Varying an antibody against an actinomycete transcriptional regulator

The target, a transcriptional regulator from Actinomycetes: MTKRRYTCGLDAAIAVMGGKWKGLILFSLGDGPLRFGELGRTVSGISERILILQLREMEASGLVHREVHPQVPPKVEYSLTAFGRSLNDALAPLGEWGEEHLERIEAIP

The starting antibody Fv: VH: QVQLVQSGAEVKKPGASVKVSCKAFGYTFERNRIHWVRQAPGQGLEWVGWIIINDALTKYAQKFQGRVTMTRDTSISTAYMELSRLRSDDTAVYYCARGANATSSKGLAVWGQGTMVTVSS VL: DIQMTQSPSSVSASVGDRVTIACRASQDIRDFLNWYQQRPGKAPQLLIYAADRLQSGVPSRFSGSGSGTDFTLTINSLQPEDFATYYCQQNGSQAKTFGGGTKLEIK

The site spans target helices bearing F27, E38, R41 and R85 through L102, a loop from D31 to R35, and strand residues H65, S79 and L80. Numbering is sequential along each chain, with no antibody scheme applied. All structures and binding effects here are predicted by computation, not measured in a laboratory. Each round mutates the current lead, the best design so far.

1. Heavy-chain S104 has no lasting target contact, while light-chain R30 rests against target H65 and hydrogen-bonds to S79. What verdict describes the predicted effect of heavy-chain S104N with light-chain R30F? Decline, and a large one. The variant has no reliable pose. Phenylalanine cannot supply arginine's hydrogen bond, which may matter, but either mutation could be responsible. The starting design stays.

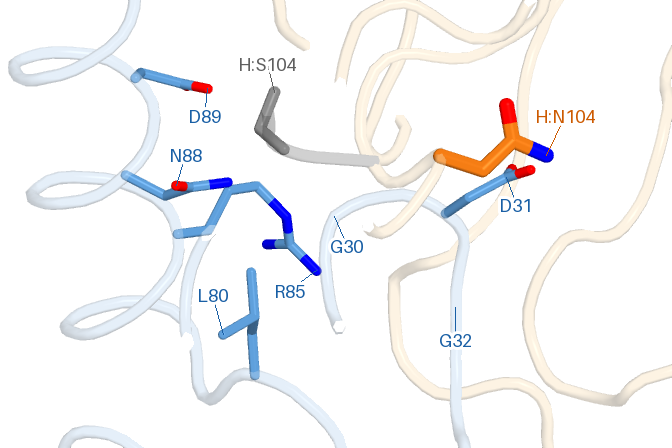
Heavy-chain S104N overlaid on the earlier pose, with the old side chain gray, the new one orange, and target residues including G30, R85 and N88 blue. The close-ups each come from a single predicted structure, whose polar contacts are dashed; a bond that most other predictions lack is treated as absent in the text.

2. Heavy-chain I52 only grazes target L34 and T42, and heavy-chain S104 lacks a steady partner. Which way does predicted affinity move with heavy-chain I52V and S104R? Downward, so both are dropped. The complex cannot be modelled with confidence, leaving no contacts to explain the loss.

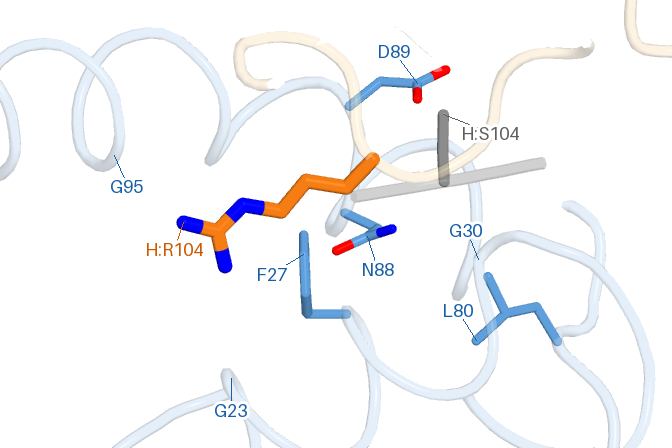
Heavy-chain S104R, with target F27, G30, N88 and D89.

3. Heavy-chain T103 brushes target A92, and light-chain N91 skims target G30 through P33. Do heavy-chain T103F and light-chain N91F reduce affinity? No, predicted affinity rises sharply, and this becomes the current lead. Heavy-chain F103 lies against target F27, G95 and E99, while light-chain F91 makes only faint contacts, now including target R85. Nearby, heavy-chain S105 settles against target G30. The rings plausibly fill spare space, though neither can take the credit alone.

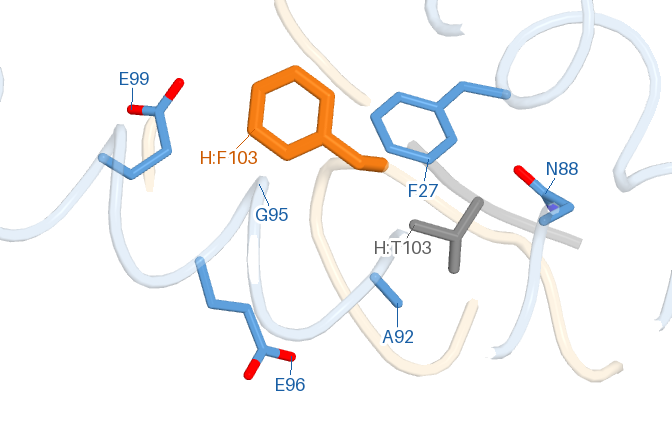
Heavy-chain T103F, with target F27, A92, G95 and E99.

4. Heavy-chain F103 now covers target F27, G95 and E99, and light-chain S93 just reaches target P33. Would heavy-chain F103L with light-chain S93I be a step backward? Yes, predicted binding worsens greatly, and the pair is discarded. No dependable pose emerges. Leucine may fit the helical surface poorly, or isoleucine may crowd the target loop.

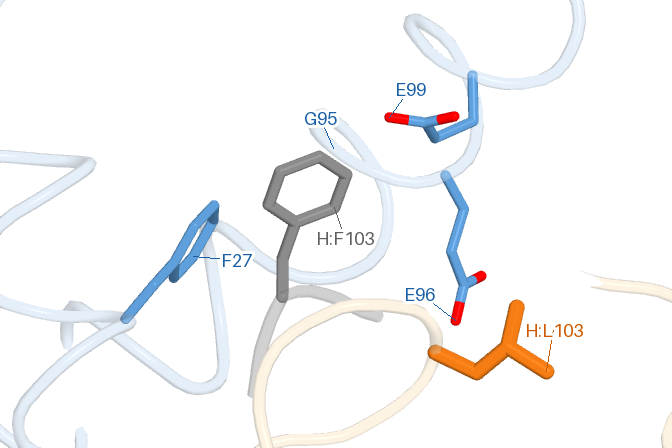
Heavy-chain F103L overlaid on the earlier pose, with target F27, G95 and E99.

5. Heavy-chain L57 leans on target E38 and R41, while light-chain D31 forms a salt bridge with target R85. What is predicted for heavy-chain L57H with light-chain D31E? Decline, so the current lead stands. Histidine keeps the packing and adds a hydrogen bond to target E38, but glutamate loses the bridge, and light-chain R30 leaves target H65. Those losses may outweigh the new bond: preserving a charge need not preserve its geometry.

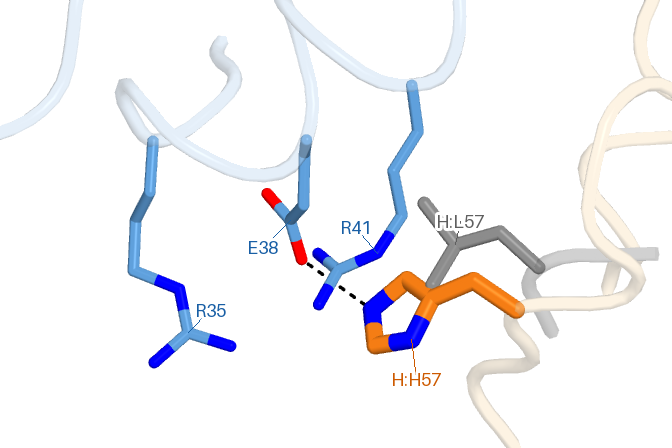
Heavy-chain L57H, with target R35, E38 and R41.

6. In the current lead, heavy-chain R31 and R33 form salt bridges with target E99 and D31, respectively. Where does modelled affinity go with heavy-chain R31S and R33Q? Downward, and the arginines stay. Serine touches target F27 and glutamine still rests on target D31, but both bridges are gone. Losing positive charge opposite one or both acids is the likely cost.

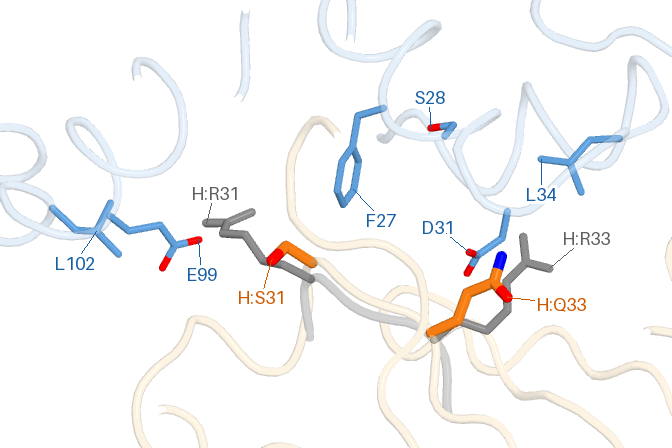
Heavy-chain R31S and R33Q, with target F27, D31 and E99.

7. Light-chain F32 sits against target G32 and S79, with light-chain S93 at the edge of target P33. Do light-chain F32H and S93W lower affinity? Yes, computed affinity falls steeply, and neither is kept. Without a trustworthy pose, we can only suspect that histidine is too polar for this patch or tryptophan too bulky beside the loop.

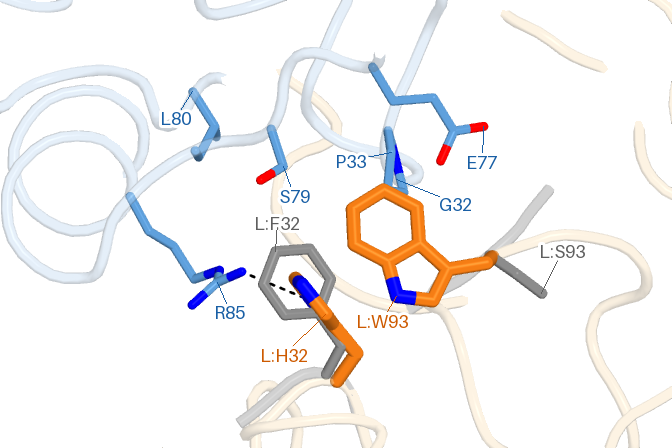
Light-chain F32H and S93W, with target G32, P33 and S79.

8. Light-chain R30 contacts target H65 and hydrogen-bonds to S79 and the L80 backbone. Light-chain Q94 hydrogen-bonds to target E38 and the P33 backbone. Would light-chain R30Y with Q94L set the binder back? Yes, a long way in the prediction, so both are rejected. The pose is uncertain. Leucine's side chain cannot form hydrogen bonds and tyrosine is unlikely to reproduce arginine's, which may explain the drop.

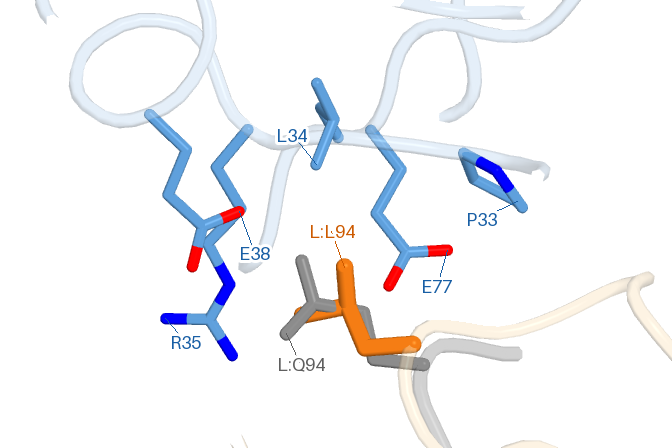
Light-chain Q94L, with target P33, R35 and E38.

9. Heavy-chain D55 forms a salt bridge with target R41. Light-chain R53 bridges to target D89 but also presses against the positively charged R85. Which word sums up the predicted effect of heavy-chain D55S with light-chain R53K? Improvement, and both enter the current lead. Serine still lies against target R41, while lysine only brushes target R85 and D89. Easing the repulsion between arginines may more than repay the lost bridges, although serine's share cannot be separated out.

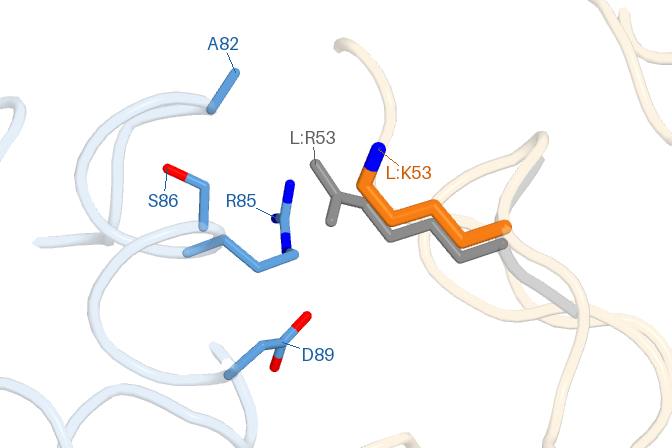
Light-chain R53K, with target R85 and D89.

10. Light-chain R30 still engages target H65 and S79, and light-chain S93 grazes target P33. In which direction do light-chain R30K and S93I send predicted affinity? Far downward, leaving the current lead unchanged. No convincing pose is found. Lysine keeps the charge but lacks arginine's flat, hydrogen-bonding tip. However, light-chain S93I also features in round 4, so both mutations are suspects.

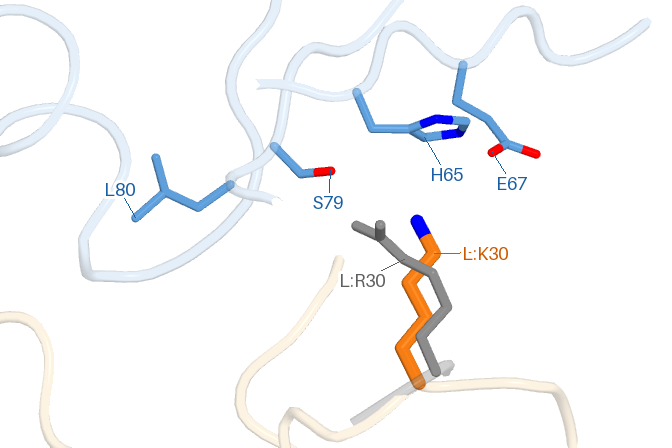
Light-chain R30K, with target H65, S79 and L80.

11. Heavy-chain F103 rests on target F27, G95 and E99, while light-chain S93 hardly meets target P33. Does heavy-chain F103S with light-chain S93V weaken binding? No, predicted affinity seems steady, and the current lead is retained. Serine only skims target A92 and E96, valine stays marginal at target P33, and heavy-chain S105 gains a hydrogen bond to target D89. That bond may offset the lost packing, so the ring appears replaceable in this setting.

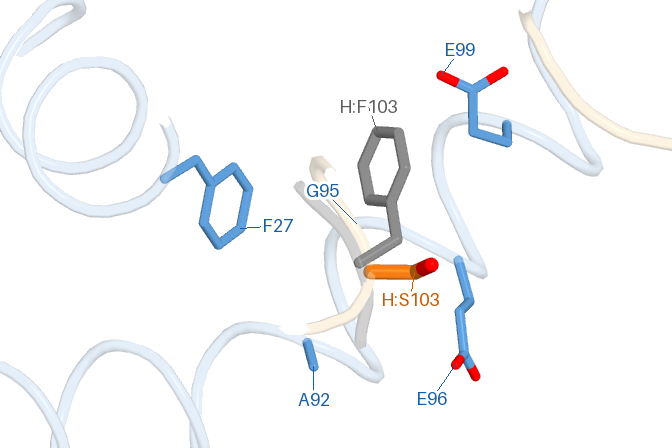
Heavy-chain F103S, with target F27, A92 and E96.

12. Heavy-chain R33 forms its salt bridge with target D31, and heavy-chain N101 lightly touches target F27. Would heavy-chain R33N with N101V be a step backward? No, the prediction is closer to standing still, and neither is adopted. Asparagine hydrogen-bonds to target D31, while valine remains peripheral. Heavy-chain W50 gains packing against target D31 and L34, and heavy-chain K59 bridges to target E38. Together these contacts may compensate for the lost charge pair.

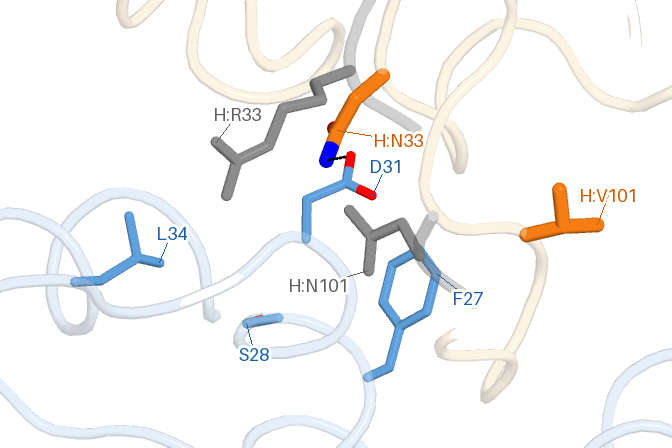
Heavy-chain R33N and N101V, with target F27, D31 and L34.

13. Heavy-chain A100 is tucked against target D31, and light-chain G92 just meets target P33. What verdict fits the computed effect of heavy-chain A100K with light-chain G92W? Decline, a severe one, so the small residues stay. The variant cannot be placed reliably. There may be too little room beside the target loop, or the antibody's own loop may need glycine's flexibility.

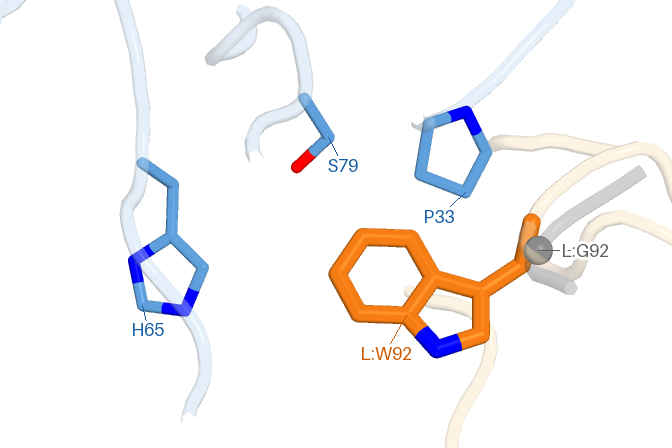
Light-chain G92W, with target P33, H65 and S79.

14. Heavy-chain L57 lies along target E38 and R41, and heavy-chain F103 against target F27, G95 and E99. Which way is affinity expected to move with heavy-chain L57N and F103R? Downward, and the pair is set aside. Asparagine scarcely reaches leucine's partners, and arginine only brushes target A92, E96 and E99, forming no salt bridge. Heavy-chain S105 again bonds to target D89, but thinner packing at both positions probably costs more than that restores.

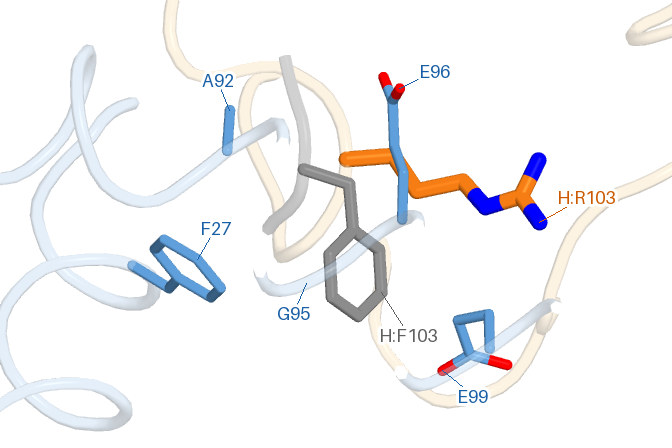
Heavy-chain F103R, with target F27, E96 and E99.

15. Heavy-chain R31 pairs with target E99, while light-chain F91 loosely borders target G30 through P33 and R85. Do heavy-chain R31L and light-chain F91M reduce affinity? Yes, modelled affinity seems to decrease, so the current lead holds. Methionine settles against target D31, but leucine gives up the salt bridge, and light-chain Q94 loses its bond to target E38. Despite gains elsewhere, the result echoes round 6 and suggests that the charge opposite target E99 matters.

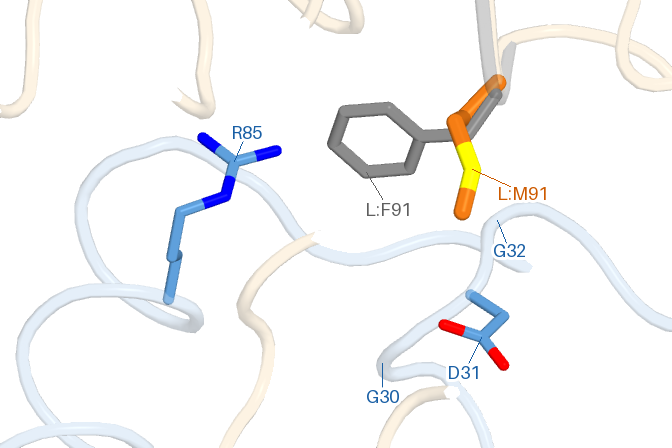
Light-chain F91M, with target G30, D31, G32 and R85.

16. Heavy-chain T28 hydrogen-bonds to target E99, and heavy-chain K106 has no persistent target contact. Would heavy-chain T28I with K106P lose ground? No, it is a predicted step forward and becomes the current lead. Isoleucine rests against target E99, proline grazes target G30, D31 and R85, and light-chain R30 regains its bond to the target L80 backbone. Proline may stiffen the binding loop, or isoleucine's packing may be worth more than threonine's bond.

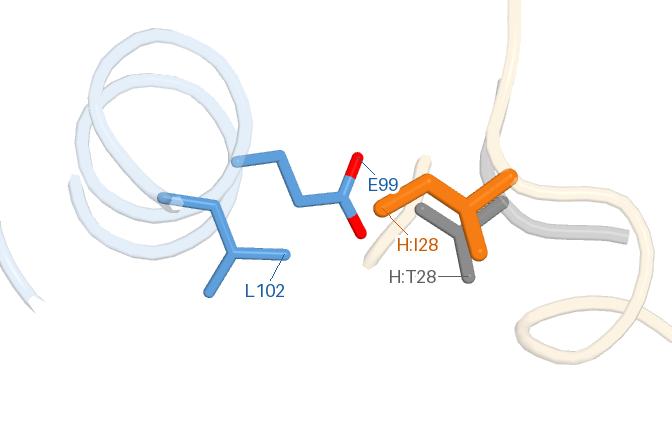
Heavy-chain T28I, with target E99 and L102.

17. Heavy-chain A102 now only brushes target F27, while heavy-chain F103 nestles among target F27, L91, A92 and G95. What change in binding is predicted for heavy-chain A102T with F103Y? None, or nearly so, and the current lead stays. Threonine makes only glancing contacts. Tyrosine keeps target F27 and G95 but exchanges L91 and A92 for packing and a hydrogen bond at E99, apparently an even trade.

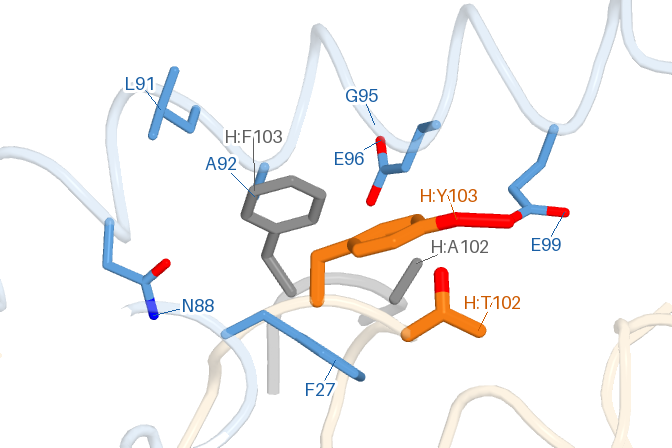
Heavy-chain A102T and F103Y, with target F27, L91, G95 and E99.

18. Heavy-chain R31 bridges to target E99, and heavy-chain P106 skims target G30, D31 and R85. Where do heavy-chain R31F and P106S take predicted affinity? Downward, so neither is carried forward. Phenylalanine lies against target E99 and L102, serine stays at the fringe of target G30 and D31, and heavy-chain N54 and S55 lose contacts with target T42 and R41. The ring may be a poor substitute for a salt bridge, and removing proline may loosen the loop.

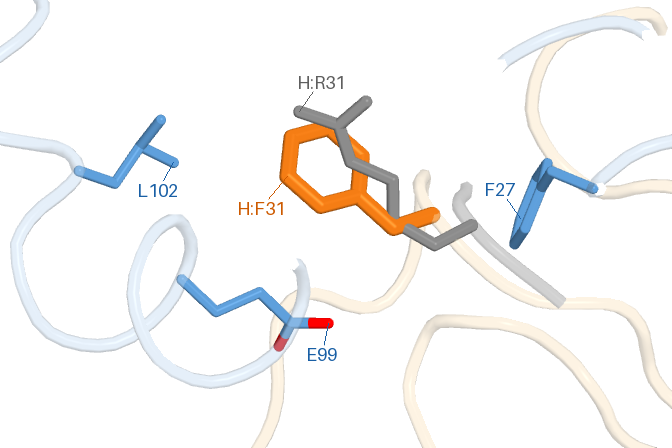
Heavy-chain R31F, with target F27, E99 and L102.

The best design overall comes from round 16 and is predicted to bind far better than the start. It carries heavy-chain T28I, D55S, T103F and K106P, with light-chain R53K and N91F.

Its sequence: VH: QVQLVQSGAEVKKPGASVKVSCKAFGYIFERNRIHWVRQAPGQGLEWVGWIIINSALTKYAQKFQGRVTMTRDTSISTAYMELSRLRSDDTAVYYCARGANAFSSPGLAVWGQGTMVTVSS VL: DIQMTQSPSSVSASVGDRVTIACRASQDIRDFLNWYQQRPGKAPQLLIYAADKLQSGVPSRFSGSGSGTDFTLTINSLQPEDFATYYCQQFGSQAKTFGGGTKLEIK

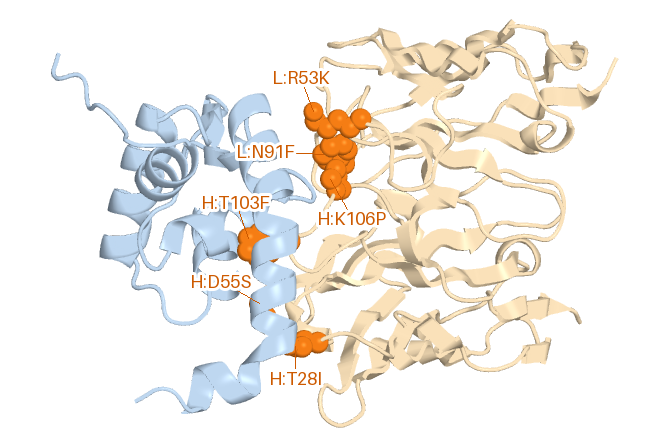
The final complex, with the target pale blue, the binder pale orange, and side chains that differ from the start as orange spheres.

What, then, does this target want from a binder? Because the mutations come in pairs, each preference is an inference. Along the target helices, the predictions favor a positive charge at heavy-chain 31, opposite target E99, and a ring at heavy-chain 103 against target F27, although serine there is tolerated in one pairing. They also favor heavy-chain I28 with P106, and heavy-chain S55 with light-chain K53.

Around target D31, they favor hydrogen-bond donors: heavy-chain H35, light-chain K96, and arginine or asparagine at heavy-chain 33. The favored light chain also places R30 against target H65, S79 and L80, aromatic residues at 32 and 91 against target G32 and R85, and a polar Q94 toward target P33 and E38.

The predictions argue against replacing light-chain R30 or heavy-chain R31, and against large side chains at heavy-chain 100 or light-chain 92 and 93, though valine is tolerated at the last. Variants that replace heavy-chain S104 or L57 also fare worse. Finally, they suggest avoiding a salt bridge to target D89 that presses a positive charge against target R85.